The target was the CRP-like protein Clp from Pseudomonadota.

Target sequence: MLITKSGYMSTPSSNCGDCELCTKMVDNRRVRIQSEEIKAIENIIDSHIMIEKNQTVFKAGATFQHLYTVHSGMFKSVYLTQQGDERIVDIFIPGQVMGFDGIHEGKYKTTVKAVSSGSYCVIPFYPLQELAMKHRDIQNRVMKMMSEKIIQFEIVHSEYNAKQKLVSFVKDVSDLYYSRGFSASQFPFQVSQRDLANYLGLAEETLSRTFTKLKKNNILALADQQITIIDMPRFLQILE

Starting nanobody, numbered sequentially rather than by an antibody scheme: EVQLVESGGGLVQAGGSLRLSCVASGIWFHYREIAWYRQPPGNERDWVATISQDMPYYADSVKGRFTVSRDNAKNTLYLQMNSLEPEDTATYYCWDNGSKIWGQGTLVTVSS

Predicted starting complex, target first:
Amino acid sequence: MLITKSGYMSTPSSNCGDCELCTKMVDNRRVRIQSEEIKAIENIIDSHIMIEKNQTVFKAGATFQHLYTVHSGMFKSVYLTQQGDERIVDIFIPGQVMGFDGIHEGKYKTTVKAVSSGSYCVIPFYPLQELAMKHRDIQNRVMKMMSEKIIQFEIVHSEYNAKQKLVSFVKDVSDLYYSRGFSASQFPFQVSQRDLANYLGLAEETLSRTFTKLKKNNILALADQQITIIDMPRFLQILE
Amino acid sequence: EVQLVESGGGLVQAGGSLRLSCVASGIWFHYREIAWYRQPPGNERDWVATISQDMPYYADSVKGRFTVSRDNAKNTLYLQMNSLEPEDTATYYCWDNGSKIWGQGTLVTVSS
Repeated sequence: MLITKSGYMSTPSSNCGDCELCTKMVDNRRVRIQSEEIKAIENIIDSHIMIEKNQTVFKAGATFQHLYTVHSGMFKSVYLTQQGDERIVDIFIPGQVMGFDGIHEGKYKTTVKAVSSGSYCVIPFYPLQELAMKHRDIQNRVMKMMSEKIIQFEIVHSEYNAKQKLVSFVKDVSDLYYSRGFSASQFPFQVSQRDLANYLGLAEETLSRTFTKLKKNNILALADQQITIIDMPRFLQILE
Repeated sequence: EVQLVESGGGLVQAGGSLRLSCVASGIWFHYREIAWYRQPPGNERDWVATISQDMPYYADSVKGRFTVSRDNAKNTLYLQMNSLEPEDTATYYCWDNGSKIWGQGTLVTVSS
């Protein structure tokens, strides 16, 4: 079963063209690239898979063969400590690509699980790599996505305090939804405070107090798995 | 290019009402979020109201007196201000959350 803009559809690969591989930024908006190279990417997309909360996309140690794009819902990348606790190393939203951690050694380093009901598309890596060898803009797009991941990880290790880490993460999600033609100030936010605190390297209680303070000051609200940025200028000022 | 133009400001007696308009150009989205701010003389800009999709949010100081609304066909955000007080005297600005652009403002003066 496939999910499209207007509902369900039976075509396995045609609904996966809105990912970061098949779009570009024009005036802060993602638009579909209308080139033969991008049509070739759409043709190698293998399938569109529905997934439920807590189900696994791929496991650490599995042989690397695919990248995956989020079509709907949220996903998390985790590894288990020796004590069996999850350490959250990435969170993915619609349009983002998962599985880059498998390229280096040919095996996935983390396990990726759905945070919510959702769907993803499967991209066979070696056919994509062959296309990238023939087409410079495909190669450049893959490199840009990896570069963006490096920058994203810098926030977790930054000098930012707890409020700044939360706001930086929420701003990144806001910017991604806005670039796809959706609201910049109101969007789905299905990750739990426990998982988000884990990802940001914060105590859960610290993150909870941070959300409460921002809500009390009419800057940010979280309700029904949705964030609302109430006072966008003051929200942005927190990062200055 | 996004452009925001406020209008409807003026002089009004305490207890009176006034309706501000913010006309947006360069925006086609029905769900675009535009907010009202105000800057009292000699003070910083203060948040007044935001409409996000169809959900309004208000500062405590204006709750129950001000109503924000929009007409998507006209790309216009409205601020209905009732029971005005001298403390509401300010230049009122609109702000577009997406483009992060301010309007030029419209002056509201509430006399005693």

All structures and binding outcomes here were predicted by computer, and none was measured.

The first mutant carried N97G in the binder's CDR3. The starting design could not be placed reliably on the target, so the partners of Asn97 were unknown. The mutation was predicted to disfavor binding. Removing the amide side chain left the placement uncertain, with no contacts to explain the loss.

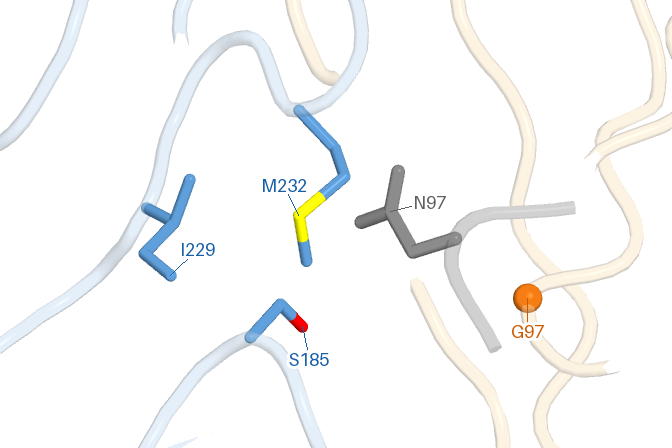
N97G near target Ser185, Ile229 and Met232, with the old side chain gray, the new one orange and target residues blue, as in all close-ups. Throughout, dashed lines are the polar contacts of just the one model drawn; the text goes by what most predictions agree on, which may be fewer bonds.

The next mutant combined T50S, S52R and Y57F in CDR2 with N97I, all at positions without known partners. It was modelled to engage the target less tightly than the running best, still the starting design. It too lacked a dependable pose, and no single mutation could be blamed.

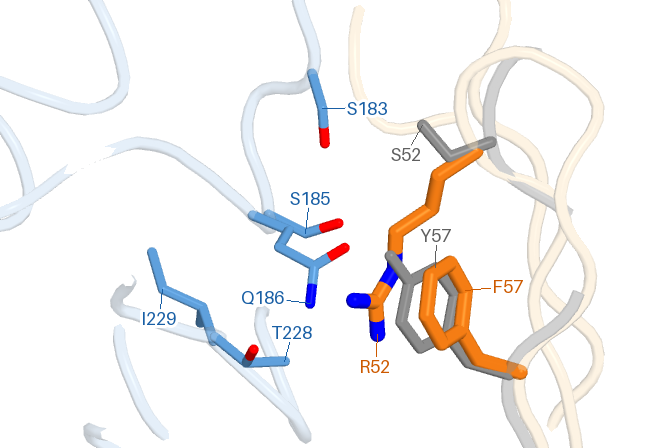
S52R and Y57F near target Ser185, Gln186 and Thr228, with the old binder overlaid on the new pose.

G98A added a methyl group to a CDR3 glycine whose contacts were unknown. It was expected to lower affinity. Alanine restricts a loop more than glycine does, but without a trustworthy pose the cause remained open.

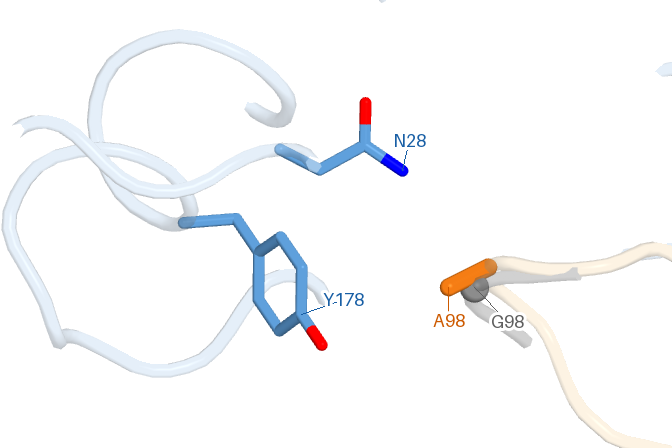
G98A near target Asn28 and Tyr178, with the old binder overlaid on the new pose.

F29W in CDR1, T50S and Q53V in CDR2, and N97D in CDR3 came together, again replacing residues without established contacts. The set was computed to disfavor binding. No reliable binding mode emerged to show why.

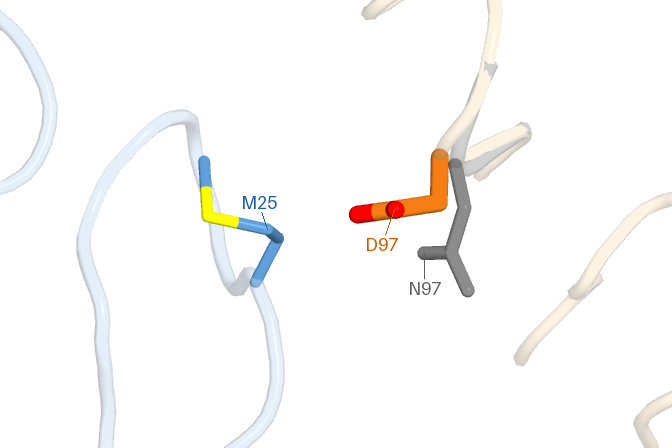
N97D near target Met25, with the old binder overlaid on the new pose.

E33R reversed the charge of a CDR1 glutamate whose partners were also unresolved. The binder bearing it was predicted to hold the target less tightly than the running best. Its placement stayed doubtful, so a preference for acid over base here was only a tentative inference.

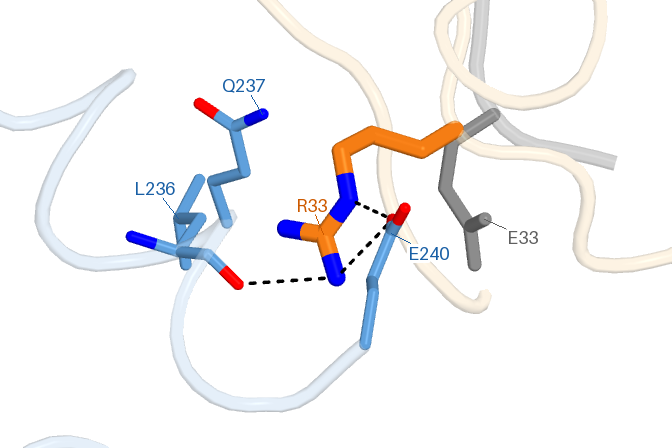
E33R near target Leu236, Gln237 and Glu240, with the old binder overlaid on the new pose.

Y31D exchanged a CDR1 aromatic ring, with no assignable contacts, for a small acid. It was expected to raise affinity, and this mutant became the running best. The binder now took a credible pose, yet Asp31 made no lasting contact with the target, so direct interactions did not explain the gain.

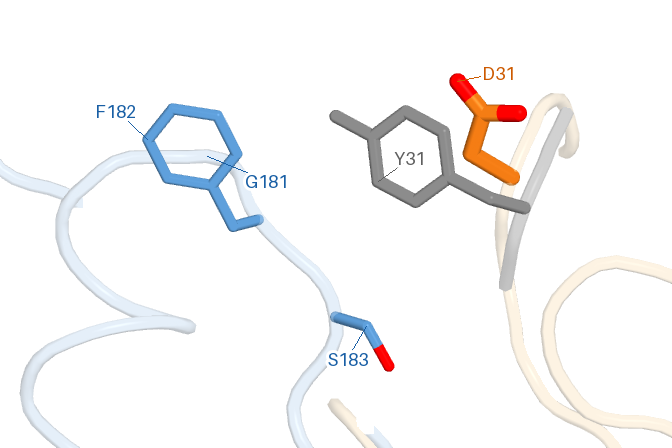
Y31D near target Gly181, Phe182 and Ser183.

M55E placed an acid in CDR2, where Met55 had no consistent target partner. The mutation was predicted to disfavor binding relative to the Y31D design. The pose became uncertain again, although the methionine had offered no steady contact to lose.

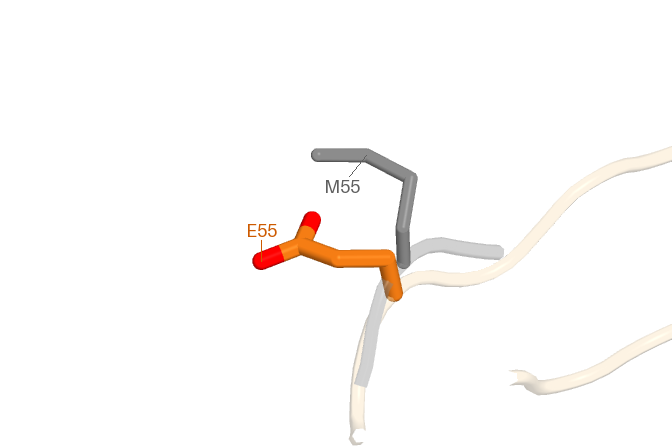
M55E, with the mutant overlaid on the earlier design's pose and no target residue near enough to draw.

R32H and E33D in CDR1 were then combined with N97Q and G98D in CDR3. In the running best, binder Arg32 lay near the like-charged target Arg29, and binder Glu33 hydrogen-bonded to target Ser183 and Ser185. Binder Asn97 rested against target Ser185 and Met232, while Gly98 grazed target Tyr178 and Ala184. The mutant was modelled to engage the target more tightly, and all four mutations were carried forward.

His32 had no steady partner, and Asp33 kept both serine hydrogen bonds. Gln97 hydrogen-bonded to target Ser185 and the backbone of Ile229 and Met232. Asp98 bonded to the backbone of target Ala184 and, through its own backbone, to Tyr178. Relief of charge repulsion and the added bonds plausibly outweighed a lost salt bridge between binder Lys100 and target Asp175, though no mutation could be credited alone.

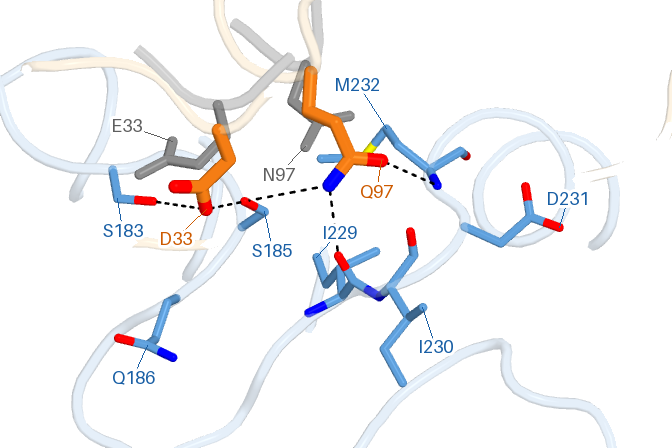
N97Q and E33D near target Ser183, Ser185, Ile229 and Met232.

S52I enlarged a CDR2 serine that only brushed target Gln186 and Thr228. It was expected to raise affinity and joined the running best. Ile52 nestled against target Ser185, Gln186 and Thr228, while binder Asp31 gained packing and a backbone hydrogen bond with target Lys5. Even polar residues offer carbon surfaces, and the branched side chain probably filled space that serine had left open.

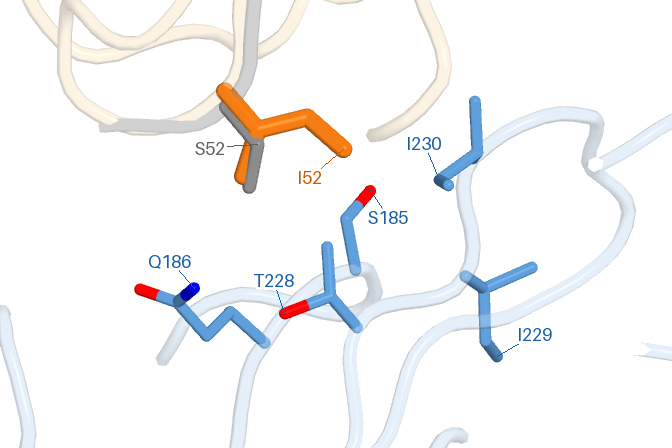
S52I near target Ser185, Gln186 and Thr228.

Q53G removed a CDR2 side chain that lay against target Ile3 and Gln186. Its predicted influence on binding was neutral, so Gln53 stayed. Gly53 had no stable contact, and binder Asp98 lost its backbone bond to target Tyr178, suggesting that these interactions contributed little.

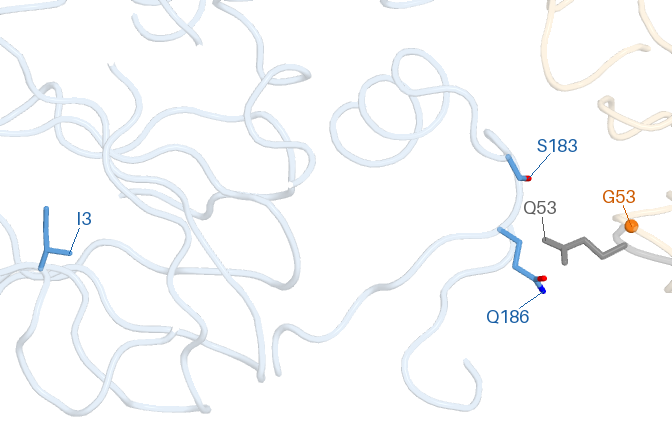
Q53G near target Ile3, Ser183 and Gln186.

K100Y replaced a CDR3 lysine that leaned on target Leu236. The mutant was computed to engage the target about as tightly as the running best and was not kept. Tyr100 reached target Met232 as well as Leu236, while binder Asp98 again lost its backbone bond. Broader hydrophobic contact evidently brought no net benefit.

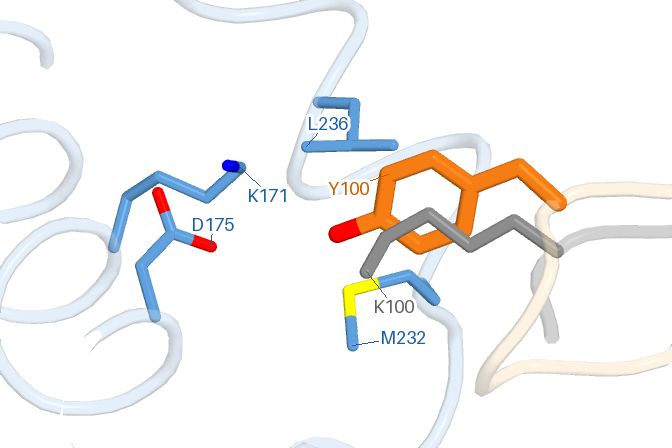
K100Y near target Asp175, Met232 and Leu236.

Another mutant joined W28L and D31L in CDR1 with Y57W in CDR2 and S99I in CDR3. Binder Trp28 had no regular partner, Asp31 packed and hydrogen-bonded with target Lys5 and Ser6, Tyr57 touched target Ile230, and Ser99 skimmed target Tyr178. The set was expected to leave affinity intact and was not adopted.

Leu31 retained only packing with target Ser6, Trp57 spread across target Ala221, Thr228 and Ile230, and Leu28 and Ile99 added no contacts. Binder Asp33 lost a salt bridge to target Lys5 and its hydrogen bond to Ser185. Extra packing may have offset the missing polar bonds.

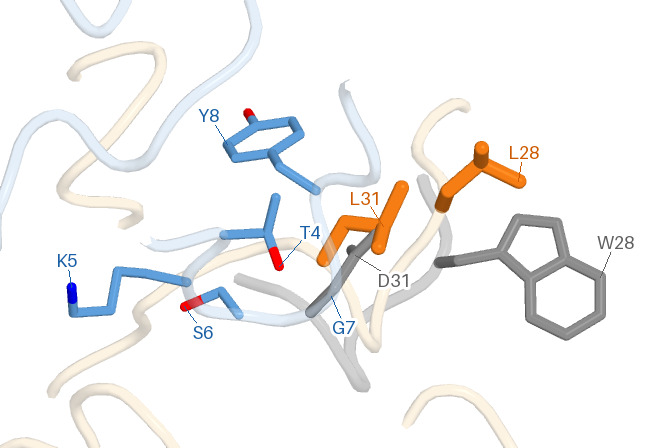
D31L and W28L near target Lys5, Ser6 and Gly7.

M55E was tried again on the current running best, where Met55 still lacked a steady partner. This time its predicted influence on binding was neutral, and methionine was retained. Glu55 also made no lasting contact. The more developed interface perhaps tolerated a change that the earlier design could not.

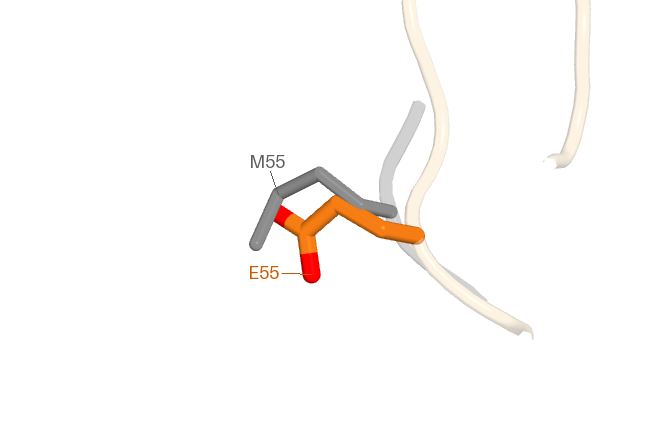
M55E, with no target residue near enough to draw.

D33L put a similarly sized hydrophobic side chain in place of the CDR1 aspartate, which formed a salt bridge with target Lys5 and hydrogen bonds with Ser183 and Ser185. The mutant was predicted to engage the target far less tightly than the running best and was discarded. Leu33 merely rested on Ser185, and binder Asp31, Ile52 and Lys100 each lost a contact. The carboxylate apparently anchored this polar patch and helped seat the surrounding loops.

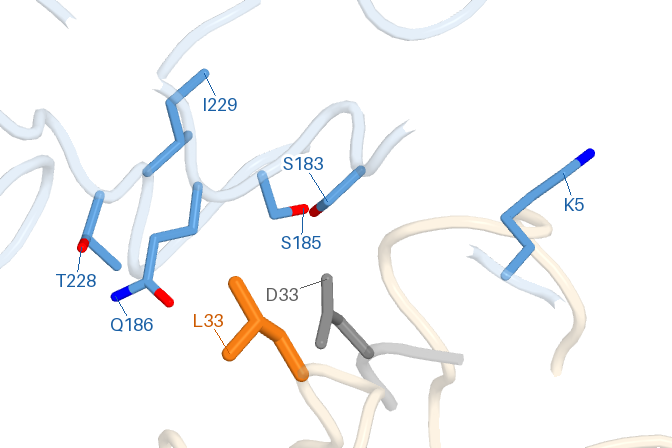
D33L near target Lys5, Ser183 and Ser185.

D31Y restored the original tyrosine where Asp31 engaged target Lys5 and Ser6. It was expected to leave affinity essentially unchanged, so aspartate remained. Tyr31 kept the backbone bond to target Lys5 and lay against Lys5 and Gly7, while binder Asp33 lost its hydrogen bond to target Ser185. A backbone bond needs no particular side chain, which may explain why aspartate's early advantage had faded.

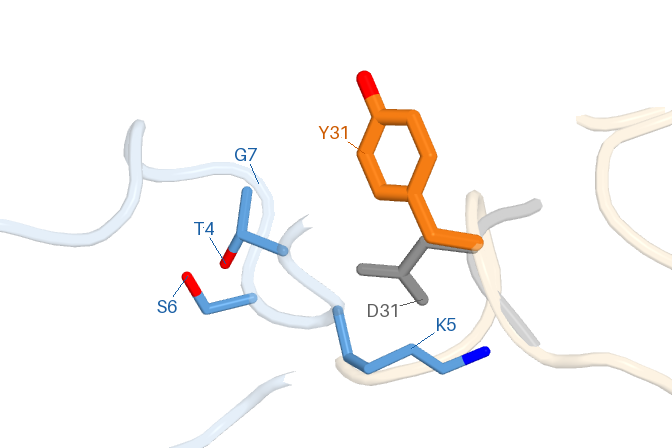
D31Y near target Lys5, Ser6 and Gly7.

The best design overall carried Y31D, R32H, E33D, S52I, N97Q and G98D. It was predicted to bind far better than the start, with moderate confidence in its interface.

Final sequence: EVQLVESGGGLVQAGGSLRLSCVASGIWFHDHDIAWYRQPPGNERDWVATIIQDMPYYADSVKGRFTVSRDNAKNTLYLQMNSLEPEDTATYYCWDQDSKIWGQGTLVTVSS

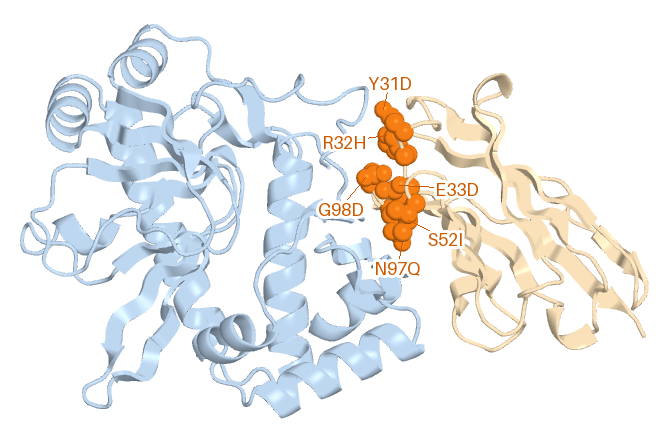
The final complex, with the target pale blue, the binder pale orange and side chains that differ from the start as orange spheres.

The predictions most clearly favored an acid at binder position 33, facing target Lys5, Ser183 and Ser185, and a branched hydrophobic residue at 52, against target Ser185, Gln186 and Thr228. As a group with His32 and Asp33, they also favored Gln97 and Asp98, polar side chains that reached the target backbone, with Asp98 ultimately pairing with target Lys5 too. Binder Tyr37, Trp47, Trp95 and Trp102 supplied aromatic packing along target Ile230 to Pro233, although they were never varied.

Positions 31, 53, 55 and 100 tolerated the substitutions tried once the interface had formed, without predicted gain. The models argued against leucine or arginine at 33 and, in the starting design, against glycine at 97 or alanine at 98.